User: The target is a bacterial glycoside hydrolase family 13 N-terminal domain-containing protein.

Target sequence: MLEGRPYPLGATWDGRGVNFALFSAHATKVELCLFDHFSEKERERIELPEFTDEVWHGYLPDARPGTIYSYRVYGPYEPEQGHRFNPNKLVLDPYAKAIEGQLTWHPAVFGYVMESGDDTTFDTRDSAKYMPKARVIDPPSPGVATSRCARHSTSR

Starting minibinder: GKYFENVGLRLSVFEEDGKYYLRNERFDKDSDDSEVIFRVEIPKKDAKIIAKRYRRQIKKGFDKLDDLQIIGAKPPILEVNID

Backbone model:
Amino acid sequence: MLEGRPYPLGATWDGRGVNFALFSAHATKVELCLFDHFSEKERERIELPEFTDEVWHGYLPDARPGTIYSYRVYGPYEPEQGHRFNPNKLVLDPYAKAIEGQLTWHPAVFGYVMESGDDTTFDTRDSAKYMPKARVIDPPSPGVATSRCARHSTSR
Amino acid sequence: GKYFENVGLRLSVFEEDGKYYLRNERFDKDSDDSEVIFRVEIPKKDAKIIAKRYRRQIKKGFDKLDDLQIIGAKPPILEVNID
């Protein structure tokens, strides 16, 4: 994986390869996880090589639109200080342009052992098969769709 | 830079018509637009456990930290709408 850039956030296809950029101020390592299908475990895990301005980033020169991905984020597990990094859990890219699959509810999606009644525990179950994933897109040409500033945001 | 300043995340546990749900939304901080990333029905007992944790984390101010979520490293706004 090449260096890439810390911008734009998310996964960006440039016509040749894909740049991945993920913000995390307190992570100690970020793995890009690649999938053949959203319903299965990852085929490959690749460490993002660079950290710039609190952004983890890298570039895959052979990746294309349709690539299904997610992250595993390493860092402190200190619930008493609000730090709950758990690399057994997939982290959906907050800037994902497309979502692949749906969440299948299972307590293993949370970083602590829900069944224990103690939210300071560290759950070691893998969440991958329960989580939706992100998909790299080929973005539309400029002017394809006008986003209206309609007030359709309805709290529920 | 300010790589994510206009994007907010919200994690909600709520009851609707006697059923319990976990929902994650992405919203633009500068507009009314939002997008549901996922919404899933969950057992009542799991909803109560999640609600207890979210209330505790909101009270401690930990809902502002960048590692409090299952979908990203960005801190979410936590919301609890269960009696």
């Amino acid at each position: 994986m090449l260096e890439g850039r810390p911008y734009p956030l998310g996964a960006t296809w440039d016509g040749r390869g894909v740049n991945f950029a993920l913000f995390s101020a307190h992570a100690t390592k970020v793995e890009l996880c690649l999938f053949d299908h959203f319903s299965e475990k990852e085929r490959e895990r690749i460490e993002l090589p660079e950290f710039t301005d609190e952004v983890w980033h890298g570039y895959l020169p052979d990746a294309r639109p349709g690539t299904i991905y997610s992250y595993r984020v390493y860092g402190p597990y200190e619930p008493e200080q609000g730090h709950r990094f758990n690399p057994n859990k997939l982290v959906l890219d907050p800037y994902a342009k497309a979502i692949e699959g749906q969440l299948t509810w299972h307590p293993a999606v949370f970083g602590y052992v829900m069944e224990s009644g103690d939210d300071t525990t560290f759950d070691t179950r893998d969440s991958a098969k329960y989580m939706p994933k992100a998909r790299v897109i080929d973005p539309p040409s400029p002017g394809v769709a006008t986003s209206r500033c309609a007030r359709h945001s309805t709290s529920r | 830079g300010k790589y994510f300043e206009n994007v907010g995340l919200r994690l909600s546990v709520f009851e609707e018509d006697g059923k319990y749900y976990l929902r994650n939304e992405r919203f633009d901080k500068d507009s009314d637009d939002s997008e549901v990333i996922f919404r899933v029905e969950i057992p009542k007992k799991d909803a109560k456990i999640i609600a207890k944790r979210y209330r505790r984390q909101i009270k401690k101010g930990f809902d502002k930290l960048d590692d409090l979520q299952i979908i990203g490293a960005k801190p979410p706004i936590l919301e609890v709408n269960i009696d």

Model: All structures and binding effects here are computed, with a model scoring each interface, and none is measured.

User: The first round pairs Arg53Phe with Leu65Ser. Binder Arg53, in the first helix, lies against target Arg84, Tyr112 and Asp119, while loop residue Leu65 touches target Gly82.

Model: The pair is predicted to boost binding and becomes the parent. Phe53 keeps those neighbors and adds target Phe110, while Ser65 has no lasting contact. Swapping a positive charge near Arg84 for an aromatic ring plausibly helps, though neither replacement is tested alone.

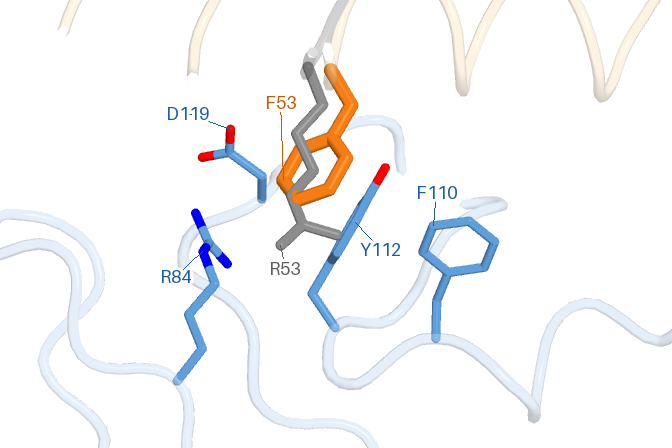
Arg53Phe beside target Arg84, Phe110, Tyr112 and Asp119, with the old side chain gray, the new one orange and target residues blue. The close-ups each come from a single predicted structure, whose polar contacts are dashed; the discussion ignores those that don't recur across predictions.

User: What about Arg26Glu with Arg56Met? Strand residue Arg26 hydrogen-bonds to the backbone of target Pro94 and Ala96, and helical Arg56 forms a salt bridge with target Asp119.

Model: The modelled interface deteriorates, so the parent stays. Glu26 pairs with target Arg148 and Arg151, and Met56 loses contact. The new salt bridges apparently fail to compensate, but either replacement could be responsible.

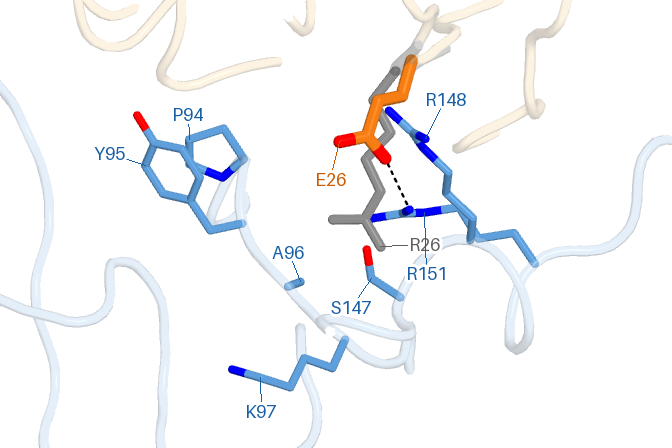
Arg26Glu with target Pro94, Ala96, Arg148 and Arg151.

User: And Ile42Val, in a loop resting against target Trp105?

Model: The score is essentially unchanged, and Ile42 is retained. Valine still reaches Trp105, suggesting that a smaller hydrophobic side chain suffices.

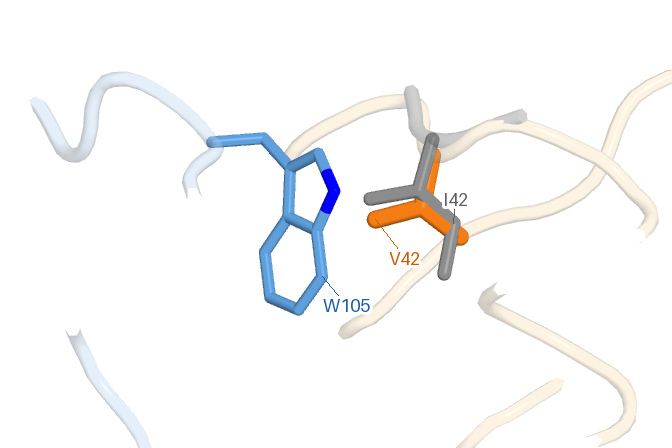
Ile42Val beside target Trp105.

User: Phe4Tyr alters a first-strand residue that contacts target Leu9, Phe23 and Tyr95.

Model: The calculation has no clear preference, and the parent stands. Tyr4 only grazes target Leu9, so the phenylalanine's contacts seem dispensable.

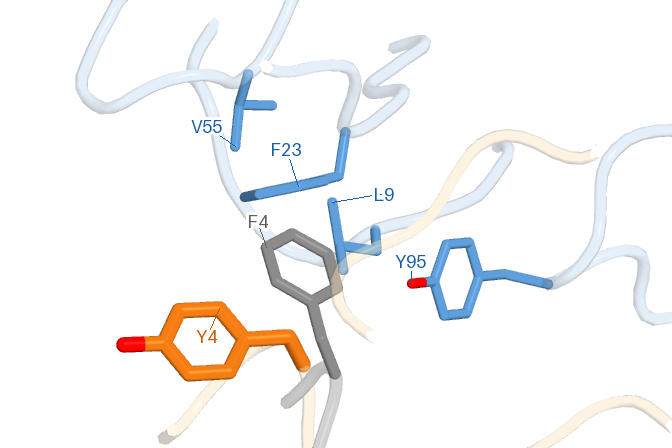
Phe4Tyr with target Leu9, Phe23, Val55 and Tyr95.

User: How does Arg26His fare, given that arginine's hydrogen bonds to target Pro94 and Ala96?

Model: It is expected neither to help nor to hurt, and is not adopted. Histidine merely brushes target Pro94, Ala96 and Arg148, so those bonds appear nonessential.

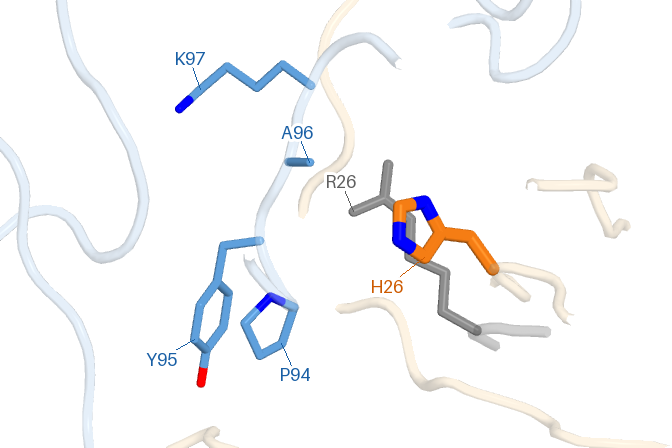
Arg26His near target Pro94, Tyr95, Ala96 and Lys97.

User: Next is Leu68Ala, at a loop position in faint contact with target Arg84.

Model: The two designs score about level, leaving the parent in place. The binder repositions, with Ala68 just reaching target Val91. Contacts gained and lost elsewhere may cancel out.

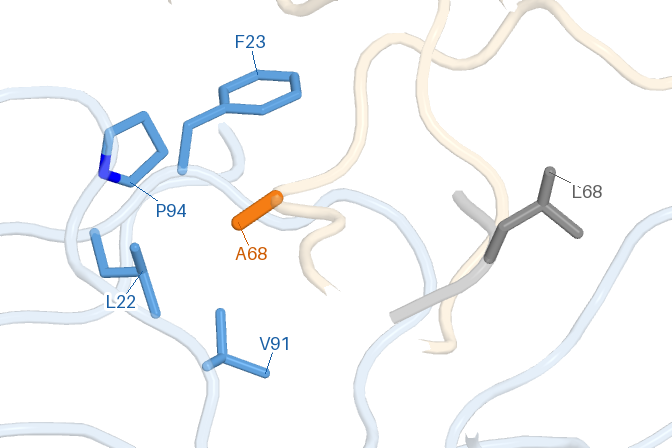
Leu68Ala near target Phe23, Val91 and Pro94, with the old binder overlaid on the new pose.

User: Lys74Leu changes a loop residue with no consistent target contact. What happens?

Model: The modelled interface improves, making this the parent. Leu74 settles against target Val73 and Phe85, nonpolar surfaces that probably suit it better than a charged lysine. As the binder moves, its Ile37 meets target Leu92, and its Val7 gains contact with target Pro94 and a backbone hydrogen bond to Tyr95.

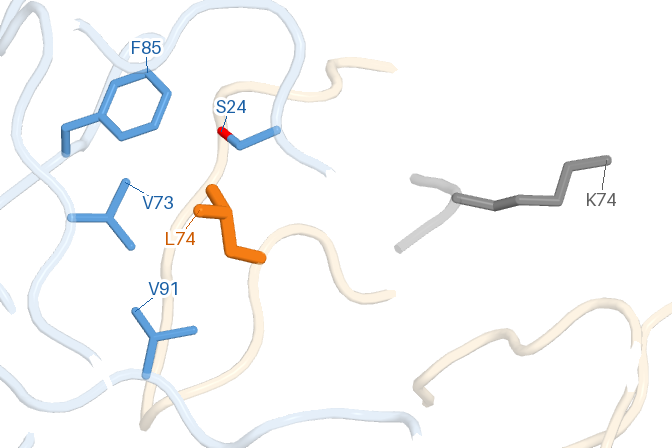
Lys74Leu with target Ser24, Val73, Phe85 and Val91, the old binder overlaid on the new pose.

User: Then comes Ile71Leu. This loop isoleucine sits against target Val109, Phe110 and Met131.

Model: It is strongly disfavored by the calculation and is dropped. Leu71 only skims target Arg84, Phe110 and Gly111, and binder Asp67 loses target His83 and Phe85. Although the residues are isomers, isoleucine's branch near the backbone may be what seats this loop.

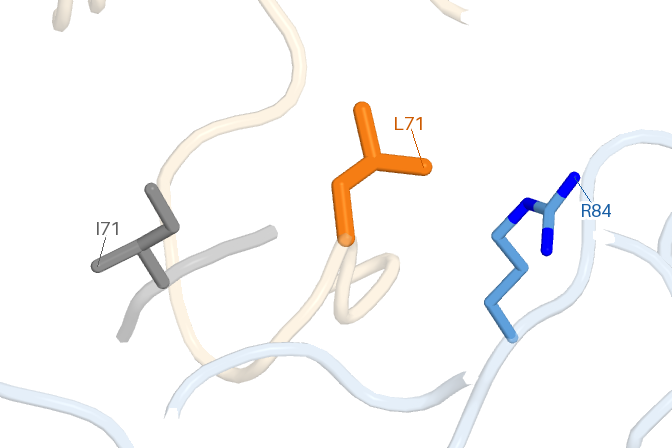
Ile71Leu near target Arg84, with the old binder overlaid on the new pose.

User: What of Glu5Trp, where the loop glutamate lightly touches target Tyr95?

Model: This variant is inferior by the score and is set aside. Tryptophan makes hardly any contact with Tyr95 either, and binder Val7 loses its hydrogen bond there. The bulk may disturb the turn without finding a surface to cover.

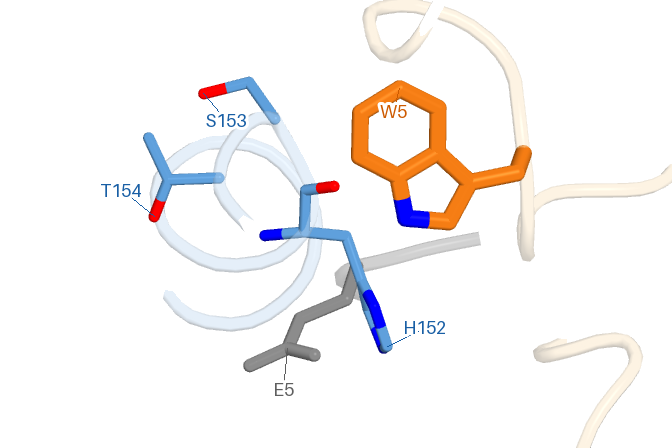
Glu5Trp near target His152, Ser153 and Thr154, with the old binder overlaid on the new pose.

User: Leu74Asp replaces the leucine lying against target Val73 and Phe85.

Model: That is predicted to diminish binding, so leucine stays. Asp74 leaves both partners and only brushes target Phe23. Like the earlier lysine, a charged group seems poorly matched to this patch.

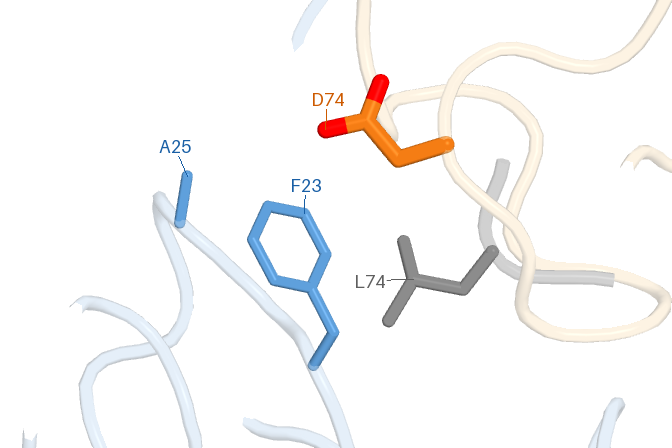
Leu74Asp near target Phe23 and Ala25, with the old binder overlaid on the new pose.

User: And Leu74Pro, at that same contact with Val73 and Phe85?

Model: Proline is expected to hurt too, and is not kept. It makes only marginal contact with target Pro94, and binder Ile37 loses target Leu92. Being nonpolar is apparently insufficient, and leucine's reach or backbone freedom may matter as well.

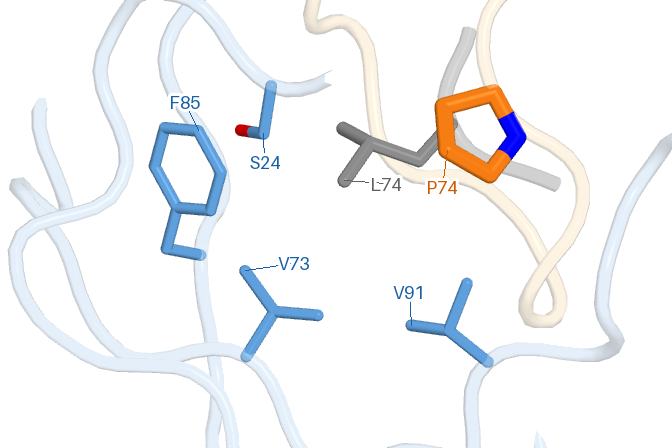
Leu74Pro with target Ser24, Val73, Phe85 and Val91.

User: How about Asn6Ile? The loop asparagine grazes target Tyr95.

Model: The calculation disfavors it, and the parent remains. Ile6 has no stable contact, and neighboring Val7 loses its contact with target Pro94 and its bond to Tyr95. Asparagine often suits turns, so its role may be structural.

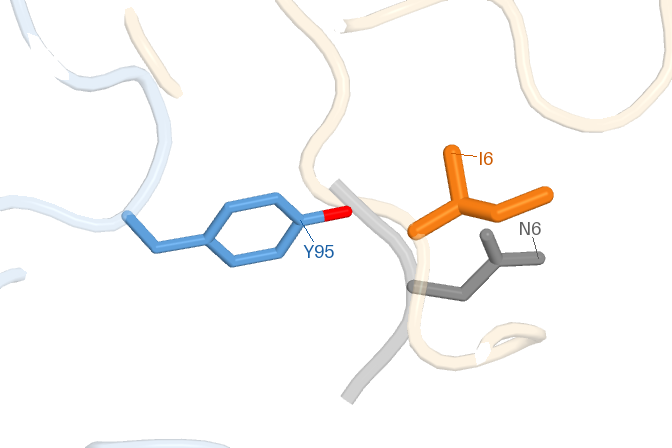
Asn6Ile near target Tyr95.

User: This round combines Val40Ile and Phe62Trp. Strand residue Val40 lightly touches target Leu103 and Trp105, and loop residue Phe62 covers target Glu80, Gln81 and Gly82.

Model: The modelled interface deteriorates sharply, and both are discarded. Ile40 contacts target Leu103, Thr104 and Trp105, while Trp62 keeps the same partners. Binder Val7 again loses its bond to Tyr95, but the contacts do not explain so large a drop or single out either replacement.

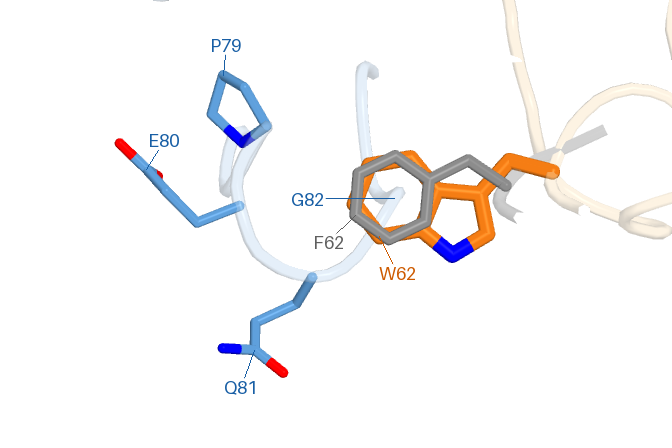
Phe62Trp beside target Pro79, Glu80, Gln81 and Gly82.

User: What about Ile49Val with Gln69Arg? Helical Ile49 touches target Met114. Loop residue Gln69 contacts target Phe85 and Val91 and hydrogen-bonds to the Asn86 backbone.

Model: Together they are predicted to diminish binding, so the parent is unchanged. Val49 keeps Met114. Arg69 keeps Phe85 but trades Val91 and Asn86 for target His83 and a backbone bond with Arg84. That rearrangement may be the cost, though valine's share is unknown.

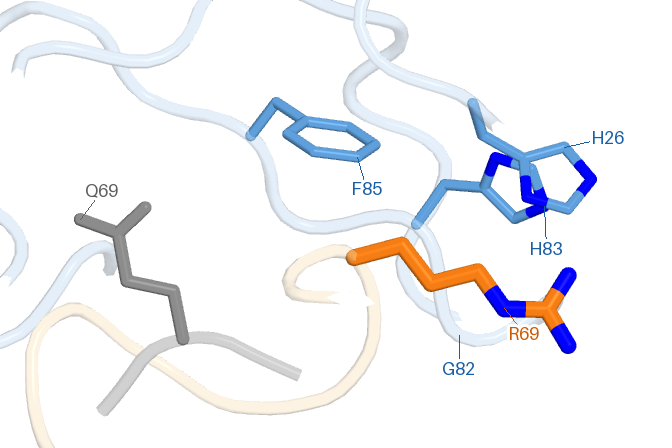
Gln69Arg with target His26, Gly82, His83 and Phe85, the old binder overlaid on the new pose.

User: Ile37Ala shortens a strand residue resting on target Leu92 and Ile99.

Model: By the score it is inferior, and Ile37 stays. Alanine scarcely reaches Ile99, and the binder slips, losing the bond from its Val7 to target Tyr95. This hydrophobic spot probably needs a larger side chain.

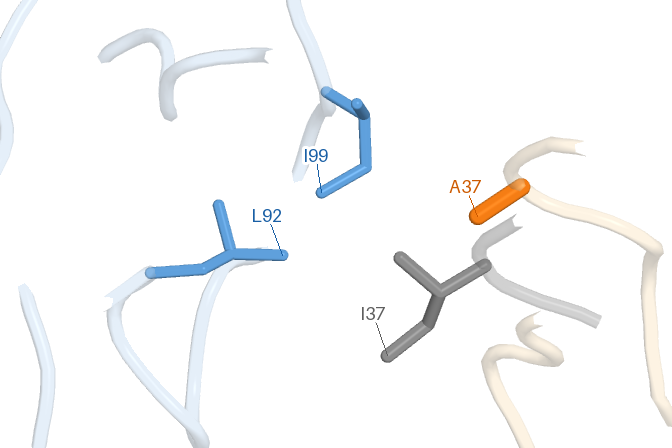
Ile37Ala beside target Leu92 and Ile99.

User: And Leu68Tyr? In the current parent, this leucine lies against target Arg84.

Model: It is expected to hurt considerably and is not carried forward. Tyr68 meets target Pro94 instead, while binder Asp67 loses target His83 and Phe85, and binder Gln69 loses target Val91. Since alanine is tolerated in the earlier parent, the likely problem is a large ring displacing the loop.

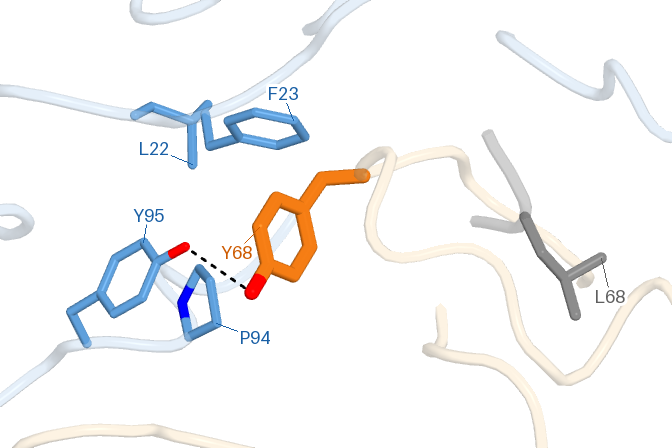
Leu68Tyr near target Phe23, Pro94 and Tyr95, with the old binder overlaid on the new pose.

User: Now take Arg26Pro with Gly72Met. Arg26 bonds to the backbone of target Pro94 and Ala96, and loop residue Gly72 makes a backbone hydrogen bond with target Leu92.

Model: The calculation heavily disfavors the pair, and the parent holds. Pro26 loses contact, and Met72 gives up the Leu92 bond, only skimming target Val109 and Phe110. Proline may distort the strand, or methionine may crowd a spot suited to glycine. This round cannot separate the two.

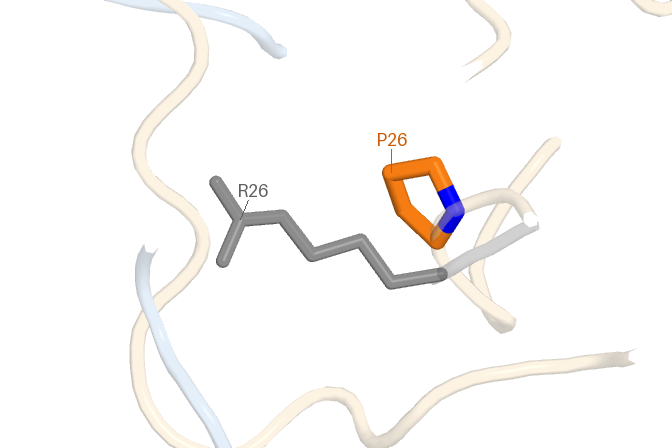
Arg26Pro, with the old binder overlaid on the new pose and no target residue close enough to draw.

User: Which design comes out best, and what does this target want?

Model: The best carries Arg53Phe, Leu65Ser and Lys74Leu. It is far superior to the start by the score, with a confidently predicted interface.

Final sequence: GKYFENVGLRLSVFEEDGKYYLRNERFDKDSDDSEVIFRVEIPKKDAKIIAKFYRRQIKKGFDKSDDLQIIGALPPILEVNID

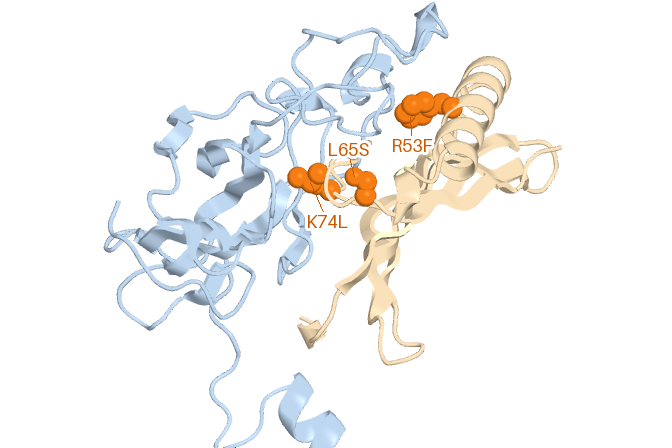
The final complex, with the target pale blue, the binder pale orange and side chains that differ from the start as orange spheres.

The predictions favor well-fitted hydrophobic side chains: binder Leu74 against target Val73 and Phe85, binder Ile71 against target Val109, Phe110 and Met131, and binder Ile37 against target Leu92 and Ile99. The binder's first helix covers target Trp105, Phe110 and Met114, and an aromatic residue at position 53 appears preferable to arginine beside target Arg84, though that evidence comes from a paired change.

The favored design also has polar links from binder Arg56 and Gln57 to target Asp119, and backbone hydrogen bonds from binder Val7, Asp67 and Gly72 to target Tyr95, Arg84 and Leu92, respectively. Binder positions 4, 26 and 42 tolerate tyrosine, histidine and valine in an earlier parent.

The predictions argue against charge or proline at 74, leucine at 71, alanine at 37, tyrosine at 68, and bulky hydrophobic residues at 5 and 6. Above all, they favor preserving the fit of the binder loop from 67 to 74.